Client: The target is a DUF397 domain-containing protein from Streptosporangiaceae: MERGTWHTNPIDPATLTWRKSRRSDGGNGCVEVAVADSAPADAPHKANRGPLVLIRDSENPTGPVLAFTESELRAFFDGVKDGEFDDLI

My starting design is a 90-residue minibinder: MGLEKFLELLKEDAKYSPLARDIRELFIGMLKNKRLRRKAEEVEKSPDKERAKRELKRAAREAGLTGISDSAFNIALRFFLLFVEAIKNQ

A model of the two together, with the target as the first chain:
């Protein structure tokens, strides 16, 4: 099929392989994640930023998604380890 | 430095995404408001997670965080609980 079409247009989240968080999800509202090679329409400012981790609410799979690069997610977890939390406004 | 940078990234994303804006506001609320933080942690440990989520949503509204979508709650809560778990395991 037309493989290259997806490289030049916003990714359609419905075409991705989504995985649910398994731990602690005994209630409703699981979070799902997927990896995409291009930005969704929800995050046009992240076009051409390399692979993105997309995040959605499993209860709203056709809804908007949140997008991070790996480095953005790593920045979050590194900040956790640095103990900077009581200094936030 | 990473958490502050993470919140700045959500602030930039909020220019394009109401979801990112809502997540950022709720995450900040759970960081700065001890009642909200405690309620969020209780969801993970509650035998009745749906009731605990409803109580968190009520507490957020009482703290002035109104108009937050259910998707924003679910995502922000997951990120916050991962954050708390990472602190406890490090």
């Amino acid at each position: 099929m037309e493989r290259g079409t997806w490289h030049t247009n916003p990714i359609d989240p419905a075409t991705l392989t989504w995985r649910k968080s398994r731990r602690s999800d005994g209630g409703n509202g699981c979070v799902e994640v997927a990896v995409a090679d291009s930005a969704p329409a929800d995050a046009p400012h992240k076009a051409n930023r390399g692979p993105l981790v997309l995040i959605r609410d499993s209860e709203n799979p056709t809804g908007p998604v949140l997008a991070f690069t790996e480095s953005e997610l790593r920045a979050f977890f590194d900040g956790v380890k640095d103990g900077e939390f009581d200094d936030l406004i | 430095m990473g958490l502050e940078k993470f919140l700045e990234l959500l602030k930039e994303d909020a220019k394009y995404s109401p979801l990112a804006r809502d997540i950022r506001e709720l995450f900040i609320g759970m960081l700065k408001n001890k009642r909200l933080r405690r309620k969020a942690e209780e969801v993970e440990k509650s035998p009745d997670k749906e009731r605990a989520k409803r109580e968190l949503k009520r507490a957020a509204r009482e703290a002035g965080l109104t108009g937050i979508s259910d998707s924003a709650f679910n995502i922000a809560l997951r990120f916050f609980l991962l954050f708390v778990e990472a602190i406890k395991n490090q």

How does it sit on the target?

Consultant: Mainly through helices 1 and 5. Binder Phe6, Phe79 and Phe83 cover a hydrophobic patch formed by target Ile55, Phe68, Phe76, Val80 and Phe85. Among the polar contacts, binder Asp13 meets target His45 and Lys46, while binder Ser71 and Asn74 hydrogen-bond to target Asp57. All structures and outcomes here are computed, not measured in a lab.

Client: What does D13L do?

Consultant: Asp13 hydrogen-bonds to target His45 and forms a salt bridge with target Lys46. The change is predicted to destabilize the complex severely, so the start remains the running best. No reliable pose emerges, but leucine can make neither polar interaction, which probably explains the loss.

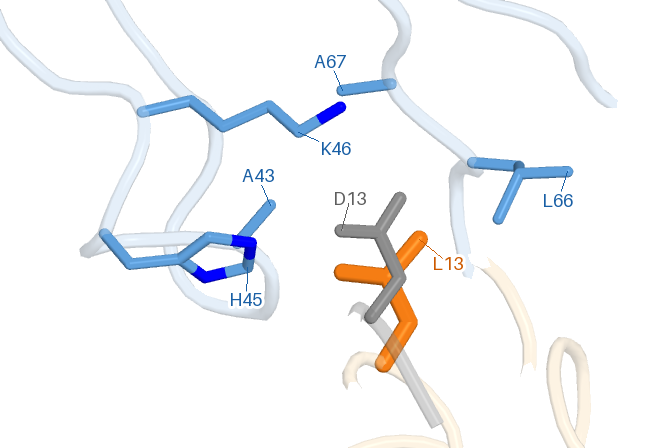
D13L, with the old side chain gray, the new one orange, and target residues including His45 and Lys46 blue. These views use one predicted model apiece and draw its polar contacts as dashes; a bond that most other predictions lack is treated as absent in the text.

Client: How about Y16Q with E44N?

Consultant: Tyr16, in helix 1, rests on target Pro44 and His45, and Glu44, in helix 3, hydrogen-bonds to target Ser24. This mutant comes out behind and is dropped. Its placement is uncertain; losing the ring, shortening the hydrogen-bonding side chain, or both could be responsible.

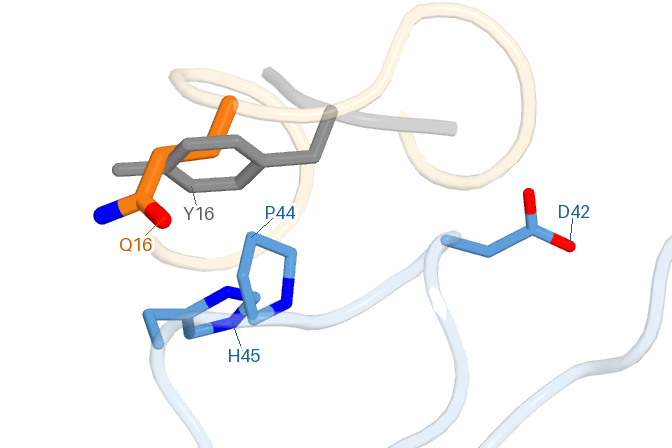
Y16Q beside target Asp42, Pro44 and His45.

Client: And M1H with I75Y?

Consultant: Met1, at the binder's tip, touches target Glu84, while Ile75, in helix 5, lies against target strand residues Ile55 and Arg56. The modelled interaction gets weaker, so neither change stays. With no dependable pose, crowding by the larger tyrosine is only a guess, and the histidine may contribute.

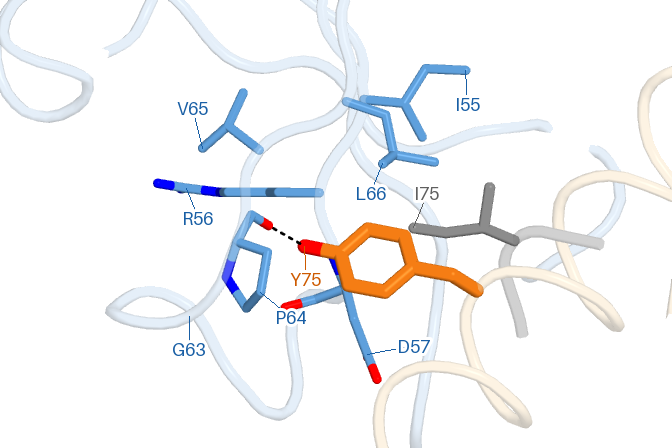
I75Y near target Ile55, Arg56 and Asp57.

Client: What happens with L19Y and F83W?

Consultant: Leu19, in helix 2, contacts target Pro64 and Val65, and Phe83, in helix 5, meets target Phe76, Val80 and Phe85. The prediction is about level, and the start stays. Tryptophan keeps those partners, suggesting room for a larger ring. Tyrosine retains only target Pro64, and binder Ile75 loses target Ile55.

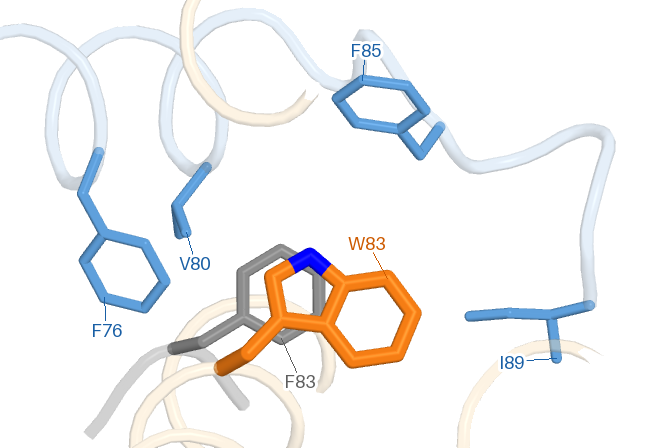
F83W among target Phe76, Val80, Phe85 and Ile89.

Client: What about I87K?

Consultant: Ile87, late in helix 5, only grazes target Val80 and Phe85. The change is predicted to stabilize the complex, making this the running best. Lysine lies against target Ile89. Its long, charged side chain may suit an edge of the hydrophobic patch close to target Asp86.

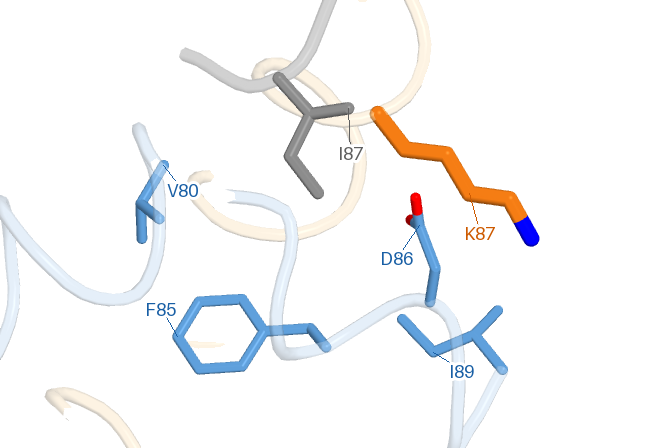
I87K with target Val80, Phe85, Asp86 and Ile89.

Client: On that background, what do F6N and L19R do?

Consultant: Phe6, in helix 1, sits against target Phe68 and Phe76, and Leu19 against target Pro64 and Val65. The mutant comes out far behind and is discarded. There is no trustworthy pose, but placing polar groups on nonpolar surfaces is a likely cause. The two effects cannot be separated.

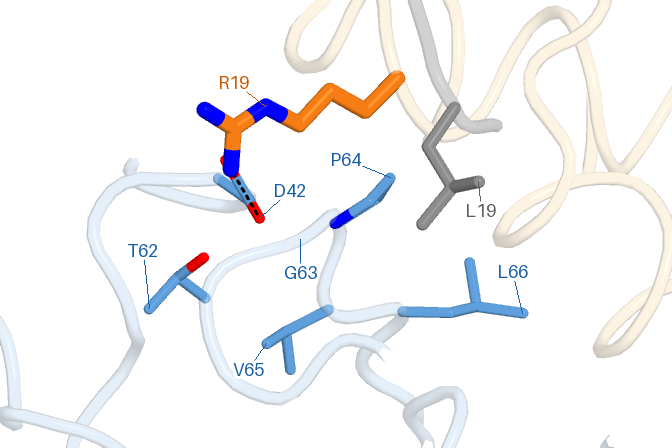
L19R near target Pro64, Val65 and Leu66.

Client: And F83A?

Consultant: In the running best, Phe83 touches target Val80 and Phe85. The modelled interaction hardly moves, and phenylalanine stays. Alanine still meets target Phe85, which binder Phe27 now also reaches, while binder Leu3 loses target Leu88. Neighbouring side chains may compensate for the missing ring.

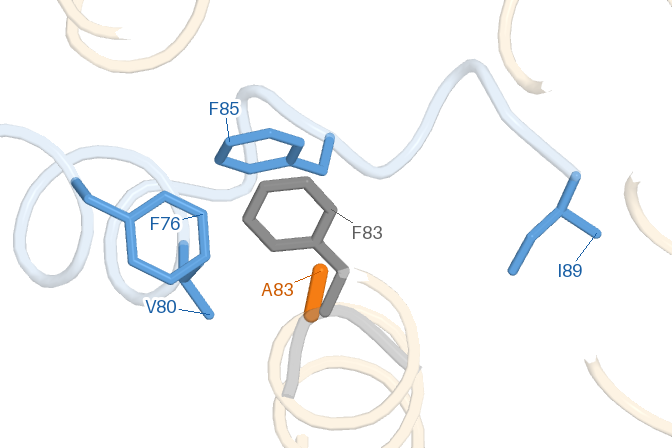
F83A facing target Phe76, Val80 and Phe85.

Client: How does Y16P with F79L fare?

Consultant: Tyr16 leans on target Pro44 and His45, and Phe79, in helix 5, now contacts target Ile55 and Phe76. The pair is predicted to destabilize the complex greatly and is not kept. No clear pose results. Proline could disrupt helix 1, and leucine could underfill the hydrophobic patch, but neither change is isolated.

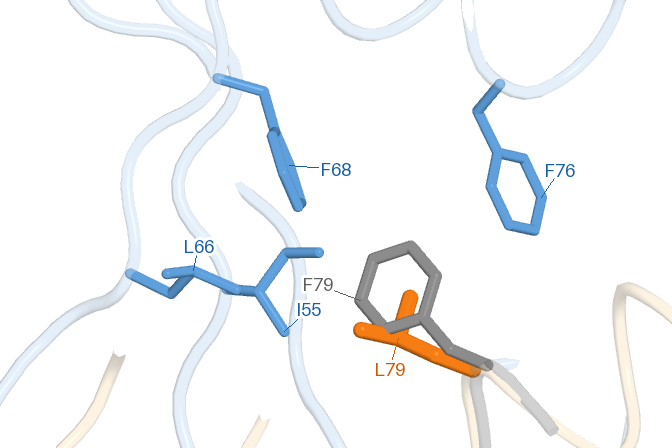
F79L among target Ile55, Leu66, Phe68 and Phe76.

Client: What about Y16F alone?

Consultant: This removes the hydroxyl from the ring lying on target Pro44 and His45. It comes out roughly even, so tyrosine remains. Phenylalanine holds only target His45; elsewhere, binder Leu9 gains target Phe68 and binder Leu3 loses target Leu88. The hydroxyl appears dispensable.

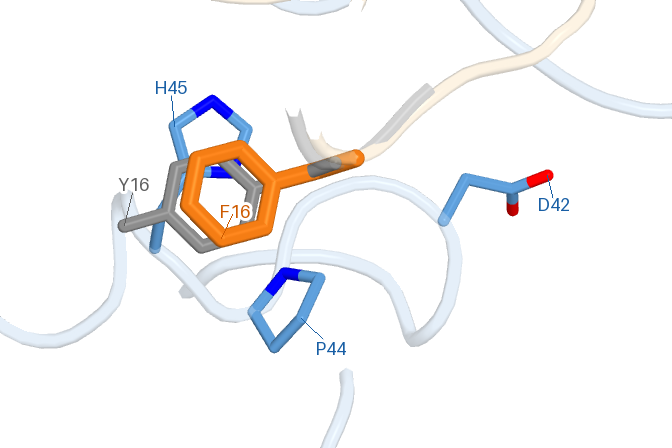
Y16F beside target Asp42, Pro44 and His45.

Client: And K49Y?

Consultant: Lys49, in helix 4, just brushes the target loop at Gly26 and Gly27. The prediction is essentially unchanged, as is the running best. Tyrosine reaches target Asn28 and Cys30, so new contacts alone need not bring an advantage.

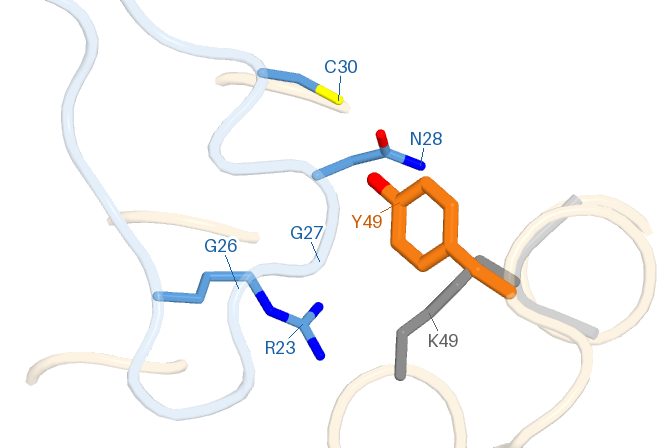
K49Y by target Gly26, Gly27, Asn28 and Cys30.

Client: What does L9T do?

Consultant: Leu9, in helix 1, rests against target Glu72. The modelled interaction gets stronger, and the change is carried forward. Threonine keeps that contact and adds target Phe68, while binder Phe27 gains target Phe76 and binder Leu3 loses target Leu88. A smaller, partly polar side chain may fit better between an acid and an aromatic ring.

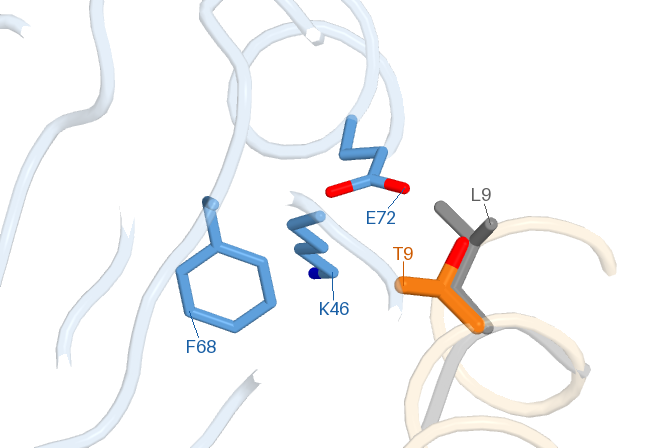
L9T with target Lys46, Phe68 and Glu72.

Client: How about M1G with R78F?

Consultant: Met1 has no consistent target contact at this point, and Arg78, in helix 5, touches target Ser24 and Val31. The mutant comes out ahead and becomes the running best. Glycine makes a backbone hydrogen bond to target Glu84, and phenylalanine lies on target Ser21 and Val31. Binder Leu3 gains target Gly79 and Val80, binder Arg37 gains target Ile89, and binder Leu19 loses target Val65. Either a more flexible tip or better nonpolar packing could account for the gain.

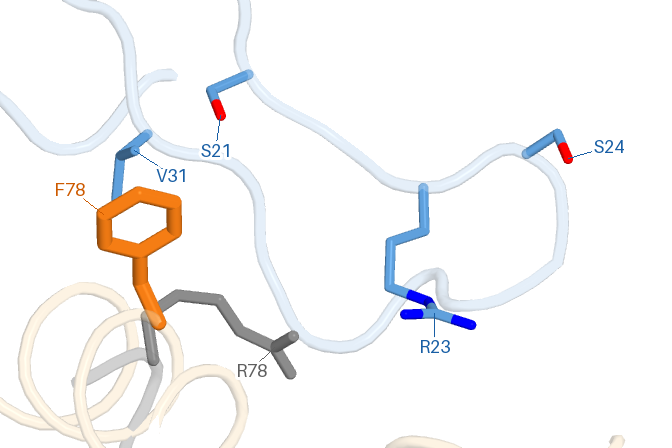
R78F near target Ser21, Arg23, Ser24 and Val31.

Client: What about V43L with L82V?

Consultant: Val43, in helix 3, makes no lasting contact with the target, whereas Leu82, in helix 5, meets target Phe76 and Phe77. The prediction is a near tie, and neither change is adopted. Leu43 stays off the interface and Val82 keeps both rings, which may explain the tolerance. Binder Ile75 gains target Asp57, while binder Tyr16 loses target Pro44.

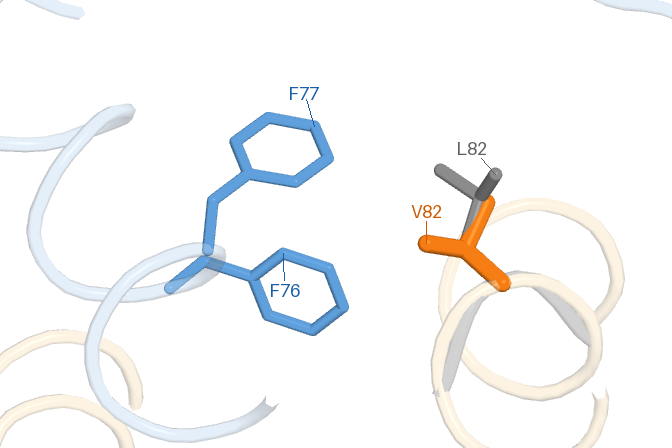
L82V beside target Phe76 and Phe77.

Client: And F83I?

Consultant: Phe83 currently touches target Val80, Phe85 and Ile89. The modelled interaction holds about steady, so the running best stands. Isoleucine contacts target Phe76 and Ile89, with gains and losses elsewhere, including a lost backbone hydrogen bond between binder Glu4 and target Glu84. The interface seems able to adjust around nonpolar side chains of quite different sizes here.

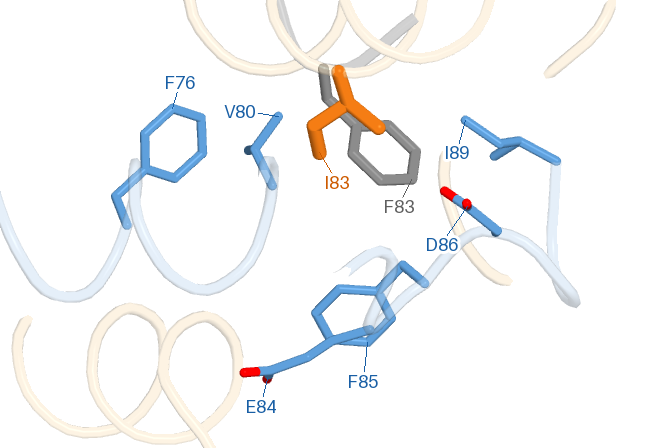
F83I among target Phe76, Val80, Phe85 and Ile89.

Client: What happens with L82F?

Consultant: Leu82 sits against target Phe76 and Phe77. This mutant comes out neither ahead nor behind, and leucine stays. Phenylalanine keeps both partners and adds target Arg23 and Val80, while binder Asn74 gains target Cys30. Covering the two rings may be enough, since valine, leucine and phenylalanine all do it.

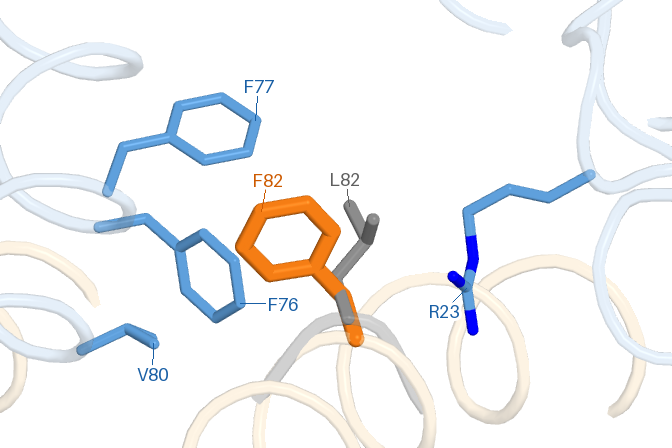
L82F with target Arg23, Phe76, Phe77 and Val80.

Client: And I23V with A86I?

Consultant: Ile23, in helix 2, contacts target Leu66, and Ala86, in helix 5, scarcely reaches target Val80. Together the changes are predicted to stabilize the complex, and both are kept. Valine retains target Leu66, while isoleucine spans target Phe77 and Val80. Binder Leu7, Leu19 and Lys87 gain target Phe85, Val65 and Val80 respectively, and binder Phe83 loses target Phe85. Isoleucine plausibly fills space that alanine leaves empty, though valine may share the credit.

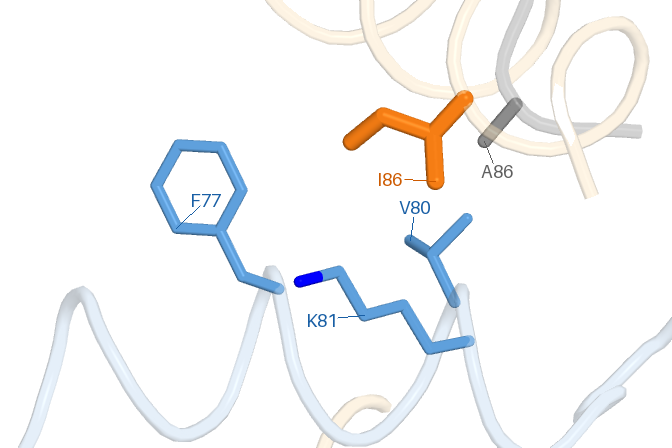
A86I near target Phe77, Val80 and Lys81.

Client: Which design is best overall?

Consultant: The one carrying M1G, L9T, I23V, R78F, A86I and I87K. It comes out far ahead of the start in the prediction, with a confidently modelled interface: GGLEKFLETLKEDAKYSPLARDVRELFIGMLKNKRLRRKAEEVEKSPDKERAKRELKRAAREAGLTGISDSAFNIALFFFLLFVEIKKNQ

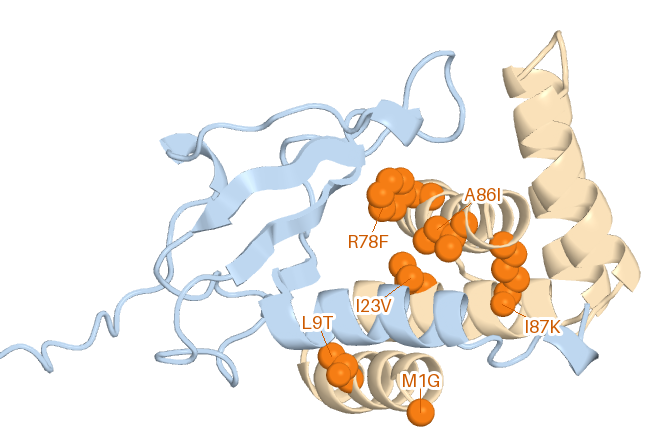
The whole final complex, with the target pale blue, the binder pale orange, and side chains that differ from the start as orange spheres.

Client: So what does this target want from a binder?

Consultant: The predictions favor a hydrophobic centre with polar anchors around it. Binder Phe6 and Phe79 put rings against target Phe68 and Phe76, supported by nonpolar side chains at binder positions 3, 19 and 75. Binder Asp13 supplies an acid for target His45 and Lys46, with either tyrosine or phenylalanine at binder position 16. Binder Ser71 and Asn74 hydrogen-bond to target Asp57, though no mutant tests them.

At the binder's edges, the predictions favor threonine at 9 and lysine at 87. They also favor phenylalanine at 78 and isoleucine at 86, each seen only alongside a second change. Binder positions 82 and 83 accept several nonpolar sizes, and extra bulk there or at 49 brings no predicted gain.

The clearest thing to avoid is trading the binder's acid at 13 for a hydrophobic side chain. Paired changes also warn, less specifically, against polar residues at binder positions 6 and 16, arginine at 19, proline at 16, tyrosine at 75 and losing the ring at 79.